Student: The target is peptidyl-prolyl cis-trans isomerase: MTTHTAVATVQTNHGDIVINLFGDHAPKTVKNFVDLAEKGFYDGVIFHRIIQQFMLQGGDPTGTGTGGPGYTFDDEIHPELVFNKPYLLAMANAGKRPDLTGRLAGTNGSQFFITTVQTPHLNGKHTIFGEVADEASRAVVDAIEAVPTGGMDRPVEDVVITGVTITQA

The starting minibinder is: MSAEELRRSIRFFDEKLRELRRRRAEADALFRAAQAAGDPEEARRHEGRARSYALDIELDESFREYNRRQLRAQ

Predicted complex (target, then binder):
């Protein structure tokens, strides 16, 4: 079991998802998520892409996949955290891209995904920064995974984050 | 997953990646057209679209490769 430093309760119109956050393994990523959550950045944000037998993706305030917080930051890949089980919380990104100095920089912003299967080919490519904490929350994730989707894997009826609360571990 | 389930999943992602790549190429083209037209707001919008499709491609392509390796191991 991985030690966590904070707990997020992601409230949705399908129920609450309690997530253990790994602030010692991914300190910048967890701080970013906590800061955004505490200022209400995720309030009203949807899971805009859901693929059964893979993951649910959200955290874009525009609800289109094109938005973010106005900045990007580097990956935090910790060797102890690998995609060897479902229900991991990880950052979505578009791979590394050159910054203004020509260095390859990470493209993490606000978008995240929660896995529902093992995805070991993502190892080394996406920062894992949490995991779903309990059976009740895993059931909520499974219910969200099962919603009908249309074009570009968007839920037919929005799955909405109504709030995110943070408690210290 | 069974071999049949893996093949079905791979076909699903083949089609999805084809569409994502098409949309990314369209967004890239619209970005360049907006730059040429001197419309920085429109250019930024299409740049964001292209980035979003790249993000989706990264996840889907990695998962399809994982499924392909699982199928080959059977």
């Amino acid at each position: 079991m991985t030690t966590h430093t904070a707990v997020a309760t992601v409230q949705t119109n399908h129920g609450d998802i309690v997530i253990n956050l790994f602030g010692d393994h991914a300190p910048k990523t967890v701080k970013n998520f906590v800061d955004l959550a505490e200022k209400g950045f995720y309030d009203g944000v949807i899971f805009h892409r859901i693929i059964q037998q893979f993951m649910l993706q959200g955290g874009d305030p525009t609800g289109t996949g094109t938005g973010g917080p106005g900045y990007t930051f580097d990956d935090e890949i910790h060797p102890e955290l690998v995609f060897n089980k479902p229900y991991l919380l990880a950052m979505a990104n578009a791979g590394k891209r050159p910054d203004l100095t020509g260095r390859l920089a990470g493209t993490n912003g606000s978008q995240f995904f929660i896995t529902t299967v093992q995805t070991p080919h993502l190892n080394g490519k996406h920062t894992i920064f949490g995991e779903v904490a309990d059976e009740a929350s895993r059931a909520v994730v499974d219910a969200i995974e099962a919603v009908p989707t249309g074009g570009m894997d968007r839920p037919v009826e929005d799955v909405v984050i109504t709030g995110v609360t943070i408690t210290q571990a | 997953m069974s071999a049949e389930e893996l093949r079905r999943s791979i076909r699903f992602f083949d089609e999805k990646l084809r569409e994502l790549r098409r949309r990314r190429a369209e967004a890239d083209a619209l970005f360049r057209a907006a730059q040429a037209a001197g419309d920085p707001e429109e250019a930024r919008r299409h740049e964001g679209r292209a980035r979003s499709y790249a993000l989706d491609i990264e996840l889907d392509e990695s998962f399809r490769e994982y499924n392909r390796r699982q199928l080959r191991a059977q």

Tutor: All structures and binding effects we discuss are computed rather than measured.

Student: The first design is L55A+F63L. On the binder's second helix, Leu55 rests against target Ala92, Asn93 and Ala94, and Phe63 against target Phe54, Val117 and Thr119. Tighter or looser binding?

Tutor: Neither, really, by prediction, so the start remains the parent sequence. Of those contacts, Ala55 keeps only Ala94 and Leu63 only Phe54, suggesting that the lost packing adds little here.

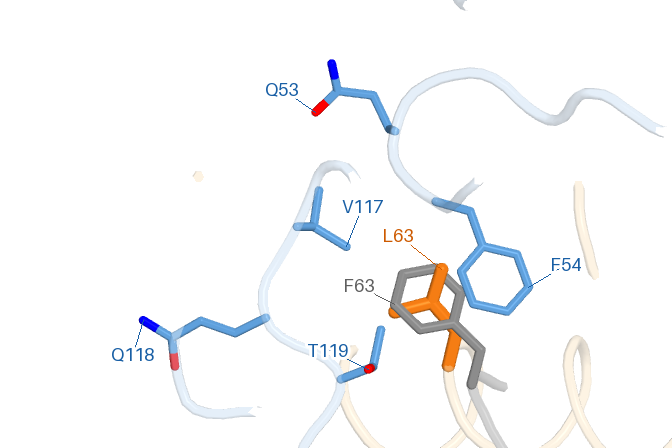
F63L beside target Phe54, Val117 and Thr119, with the old side chain gray, the new one orange and target residues blue. In every panel, a dashed line is a polar contact in that particular model; the text counts only contacts that most of the models share.

Student: How does F12R+F63Q alter recognition? Binder Phe12, on the first helix, grazes target Ile51 and Asp153, and Phe63 has the contacts just described.

Tutor: Predicted recognition improves greatly, and this becomes the parent sequence. Arg12 has no stable contact here, while Gln63 stays against target Phe54 and hydrogen-bonds to His121. Glutamine may suit this partly polar spot, though either mutation could contribute.

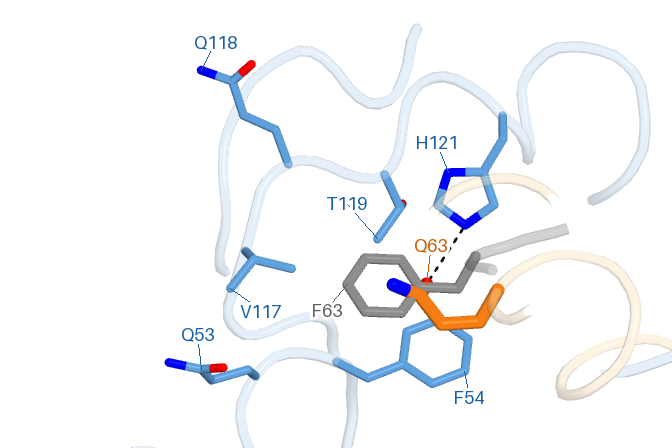
F63Q beside target Phe54, Thr119 and His121.

Student: Is F13I+D56Y beneficial for engaging the target? Binder Phe13 touches target Ile51, while Asp56 forms a salt bridge with target Arg49 and a hydrogen bond with Gln57.

Tutor: No, it is predicted to be strongly detrimental. Ile13 makes no lasting contact. Tyr56 lies against target His48 and Arg49, with a backbone hydrogen bond to the latter, but that probably cannot replace the charge pairing.

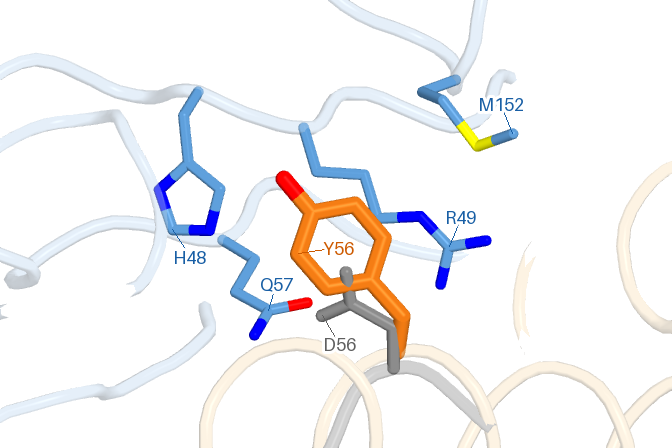
D56Y beside target His48, Arg49 and Gln57.

Student: Tighter or looser after F13L+G48A+L59D? Binder Phe13 meets target Ile51, Gly48 brushes target Thr66, and Leu59 sits among target Phe54, Met55, Phe113, Leu122 and His126.

Tutor: Far looser, by prediction, and the binder cannot be placed reliably enough to describe contacts. Burying a charge in Leu59's largely hydrophobic pocket is a plausible cause, although three residues change at once.

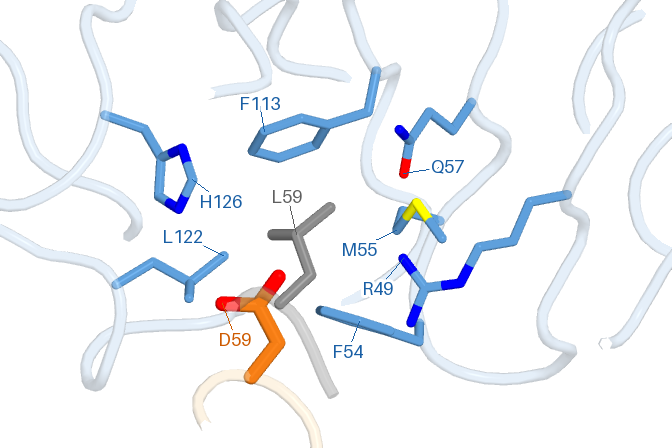
L59D with target Phe54, Phe113, Leu122 and His126.

Student: What does R51K+Q63N do to recognition? Binder Arg51 has no stable partner, and Gln63 contacts target Phe54 and His121.

Tutor: Modelled recognition worsens sharply. Lys51 also lacks a partner, and Asn63 retains both Phe54 and the His121 hydrogen bond, so the contacts don't explain the drop. Glutamine's extra length may matter.

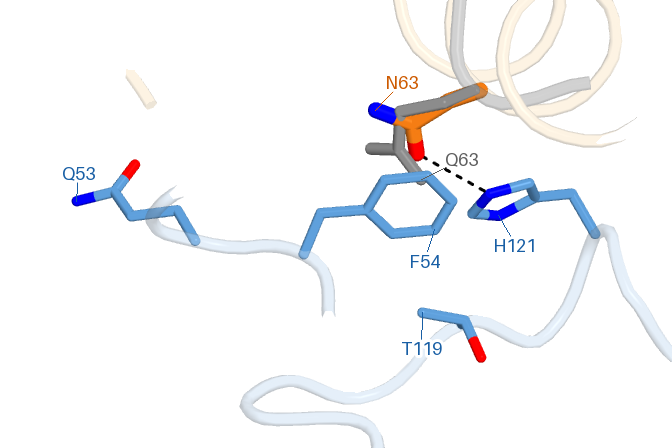
Q63N beside target Phe54 and His121.

Student: Can R49Q+D56Q be regarded as beneficial? The binder's own Arg49 leans on target Thr66, while its Asp56 pairs with the target's Arg49 and Gln57.

Tutor: No, it is computed to be very detrimental. Gln49 scarcely reaches Thr66. Gln56 still touches target Arg49, but without the salt bridge or the Gln57 bond, which again suggests a need for negative charge.

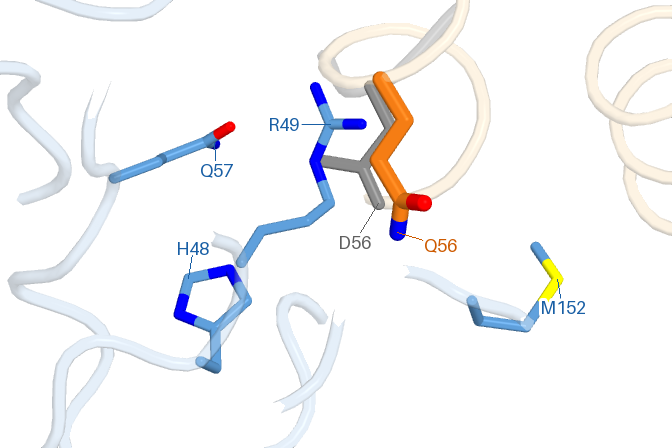
D56Q beside target Arg49 and Gln57.

Student: Is binding tighter or looser with L55I+E58N? Binder Leu55 contacts the target's Ala92–Ala94 loop and Gln111, and Glu58 touches target Ala94.

Tutor: Tighter, the prediction says, and both mutations enter the parent sequence. Ile55 holds the loop without Gln111, while Asn58 keeps Ala94 and hydrogen-bonds to the backbone and side chain of target Asn93. Those bonds may outweigh losses elsewhere, including binder Leu59's contacts with target Met55 and Leu122.

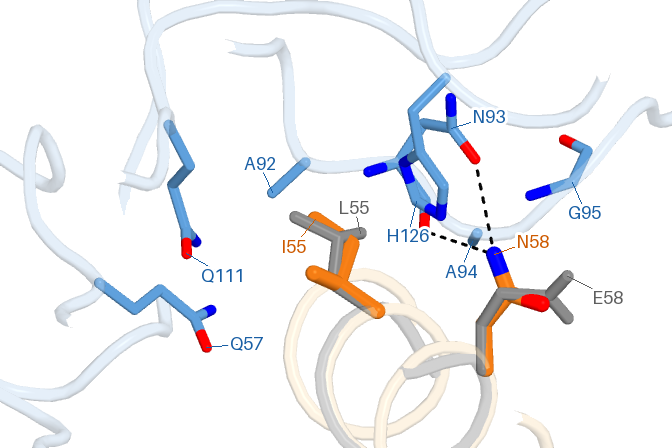
L55I+E58N beside target Ala92, Asn93, Ala94 and Gln111.

Student: How does R24L+E47H+R51L affect recognition? Binder Arg24 sits near the likewise positive target Arg97, Glu47 has no regular contact, and Arg51 skims target Ala94.

Tutor: Predicted recognition improves, making this the parent sequence. Leu24 only grazes Arg97, which now forms a salt bridge with binder Asp28. His47 hydrogen-bonds to the backbone of target Pro98 and touches Asp99 and Leu100. Binder Leu51 meets target Thr107, and binder Phe31 reaches Leu100. Less repulsion and a wider interface probably both help.

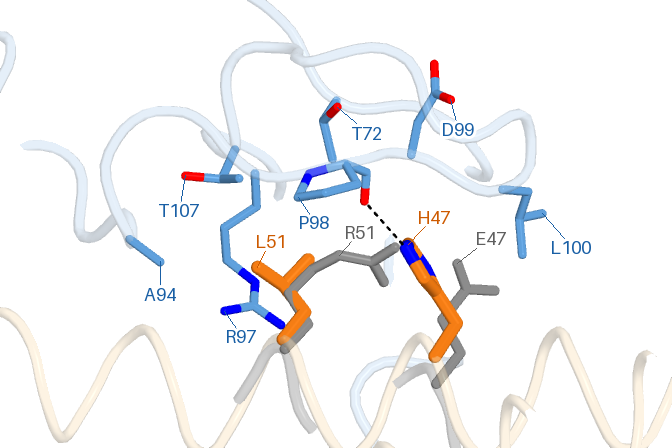
E47H+R51L beside target Pro98, Asp99, Leu100 and Thr107.

Student: Does I55S+D60R benefit engagement? Binder Ile55 lies along the target's Ala92–Ala94 loop, and Asp60 forms a salt bridge with target Arg49, close to Asp153.

Tutor: No, the predicted harm is large. Ser55 bonds to the backbone of target Asn93 but loses Ala92. Arg60 bonds to target Met152's backbone and pairs with Asp153, while binder Lys16 loses its own bridge to Asp153. Arg60 also brings positive charge beside target Arg49, which may outweigh the new bonds.

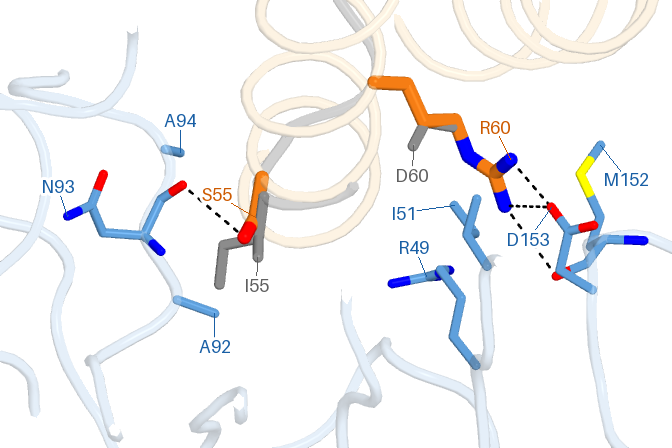
I55S+D60R with target Arg49, Asn93, Met152 and Asp153.

Student: Tighter or looser after I55M+Q63F? Binder Ile55 covers that same loop, and Gln63 touches target Phe54 and bonds to His121.

Tutor: Looser, as modelled. Met55 adds target Gln111, and Phe63 touches Phe54 and His121 without the hydrogen bond. The extra packing apparently fails to make up for that polar contact.

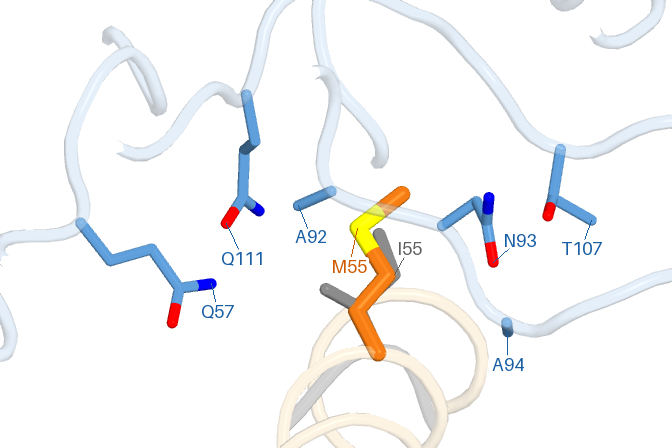
I55M beside target Ala92, Asn93, Ala94 and Gln111.

Student: How does D60Q+Y66T change recognition? Binder Asp60 pairs with target Arg49, and Tyr66, further along the second helix, rests on target Pro120 and His121.

Tutor: Computed recognition becomes much worse. Gln60 hardly reaches target Arg49, Ile51 or Asp153, and Thr66 hydrogen-bonds to His121 but gives up Pro120. The missing salt bridge is a likely cause, since the Arg60 design loses it too, though removing the tyrosine ring may also count.

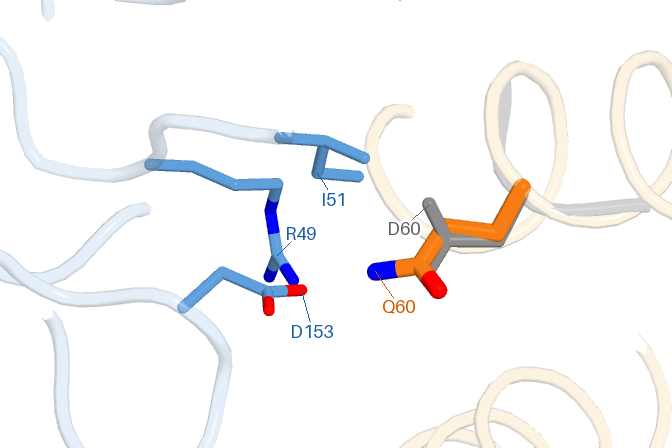
D60Q beside target Arg49, Ile51 and Asp153.

Student: Is K16Q+R45A beneficial for engagement? Binder Lys16, on the first helix, touches target Met152 and forms a salt bridge with Asp153, near the target's positive Arg49. Binder Arg45 has no consistent contact.

Tutor: No, it is predicted to be inconsequential, so the parent sequence stays. Gln16 keeps Met152 and hydrogen-bonds to Asp153, and Ala45 finds no partner. Reduced repulsion may offset the lost salt bridge.

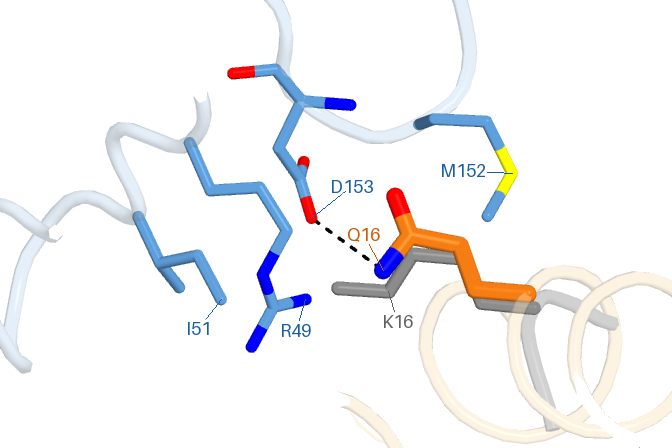
K16Q beside target Arg49, Met152 and Asp153.

Student: Does I55L+Q63W make binding tighter or looser? In the parent sequence, Ile55 still lies on the target's Ala92–Ala94 loop, and Gln63 meets target Phe54 and His121.

Tutor: Looser binding is expected. Leu55 keeps the loop and adds target Gln111, while Trp63 lies against Phe54 and His121 with no hydrogen bond. This resembles I55M+Q63F and suggests that a ring is a poor substitute for Gln63, although both designs also give up Ile55.

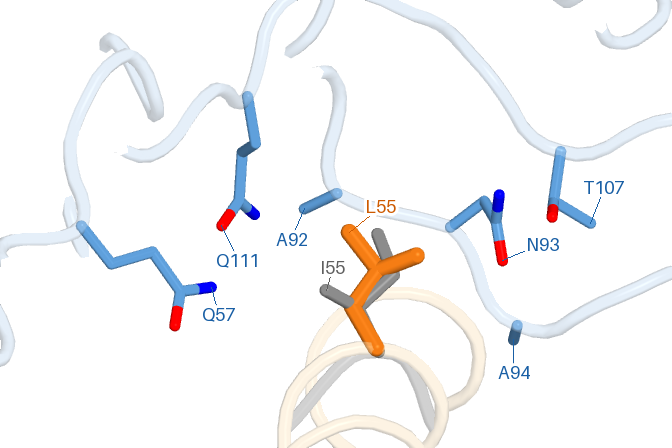
I55L beside target Ala92, Asn93, Ala94 and Gln111.

Student: What happens to recognition with K16M+G48R? Binder Lys16 contacts target Met152 and pairs with Asp153, while Gly48 has no lasting partner.

Tutor: Modelled recognition is about the same, and neither mutation is kept. Met16 touches Met152 and Asp153 without a salt bridge, and Arg48 only brushes target Thr66. As with Gln16, the positive charge at this position seems dispensable.

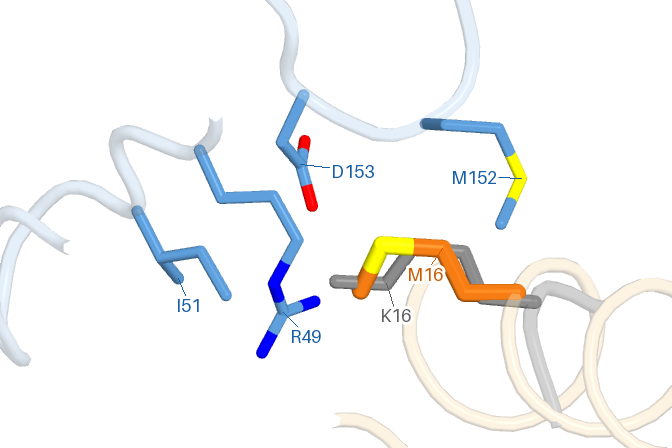
K16M beside target Arg49, Met152 and Asp153.

Student: Can D56S+Q63L be considered beneficial? Binder Asp56 bonds to target Arg49 and Gln57, and Gln63 sits against target Phe54 while bonding to His121.

Tutor: No, it is highly detrimental in the prediction. Ser56 only skims target Arg49, and Leu63 keeps Phe54 but loses the His121 bond. Losing polar contacts at both positions probably accounts for the drop, though their shares cannot be separated.

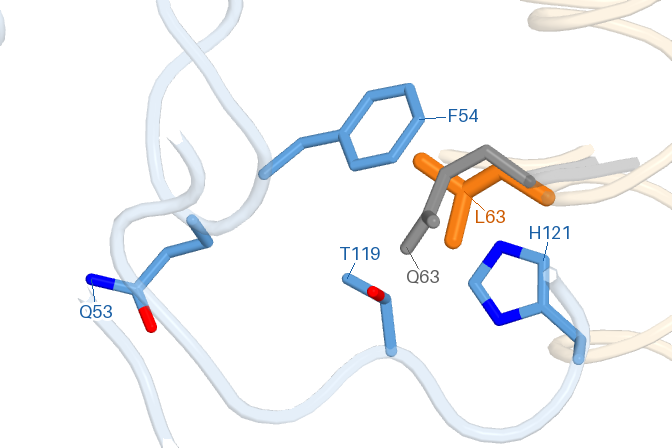
Q63L beside target Phe54, Thr119 and His121.

Student: Which design ranks best overall?

Tutor: The one carrying F12R+R24L+E47H+R51L+L55I+E58N+F63Q. It is predicted to bind far better than the start, with a confidently modelled interface in which binder Arg12 also forms a salt bridge with target Asp153. Its sequence is: MSAEELRRSIRRFDEKLRELRRRLAEADALFRAAQAAGDPEEARRHHGRALSYAIDINLDESQREYNRRQLRAQ

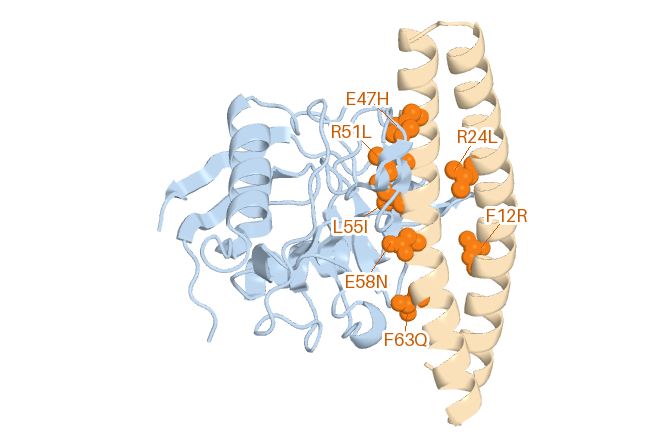
The whole final complex, with the target pale blue, the binder pale orange and the side chains that differ from the start as orange spheres.

Student: What does this target want from a binder?

Tutor: The predictions favor an interface carried mainly by the binder's second helix, although mutations come in groups, so each residue's role is an inference. At its centre, acidic Asp56 and Asp60 pair with target Arg49, and hydrophobic Leu59 sits against target Phe54, Phe113 and His126. Binder Gln63 both touches target Phe54 and hydrogen-bonds to His121, with binder Tyr66 covering target Pro120 and His121.

They also favor nonpolar Ile55 with hydrogen-bonding Asn58 along the target's Ala92–Ala94 loop, and His47 and Leu51 extending the interface to target Pro98–Leu100 and Thr107, with an uncharged residue at binder position 24 near target Arg97. Binder position 16 tolerates lysine, glutamine or methionine. The changes to avoid, on these predictions, are removing either central aspartate, putting a charge at position 59, and swapping Gln63 for a shorter amide or a hydrophobic side chain.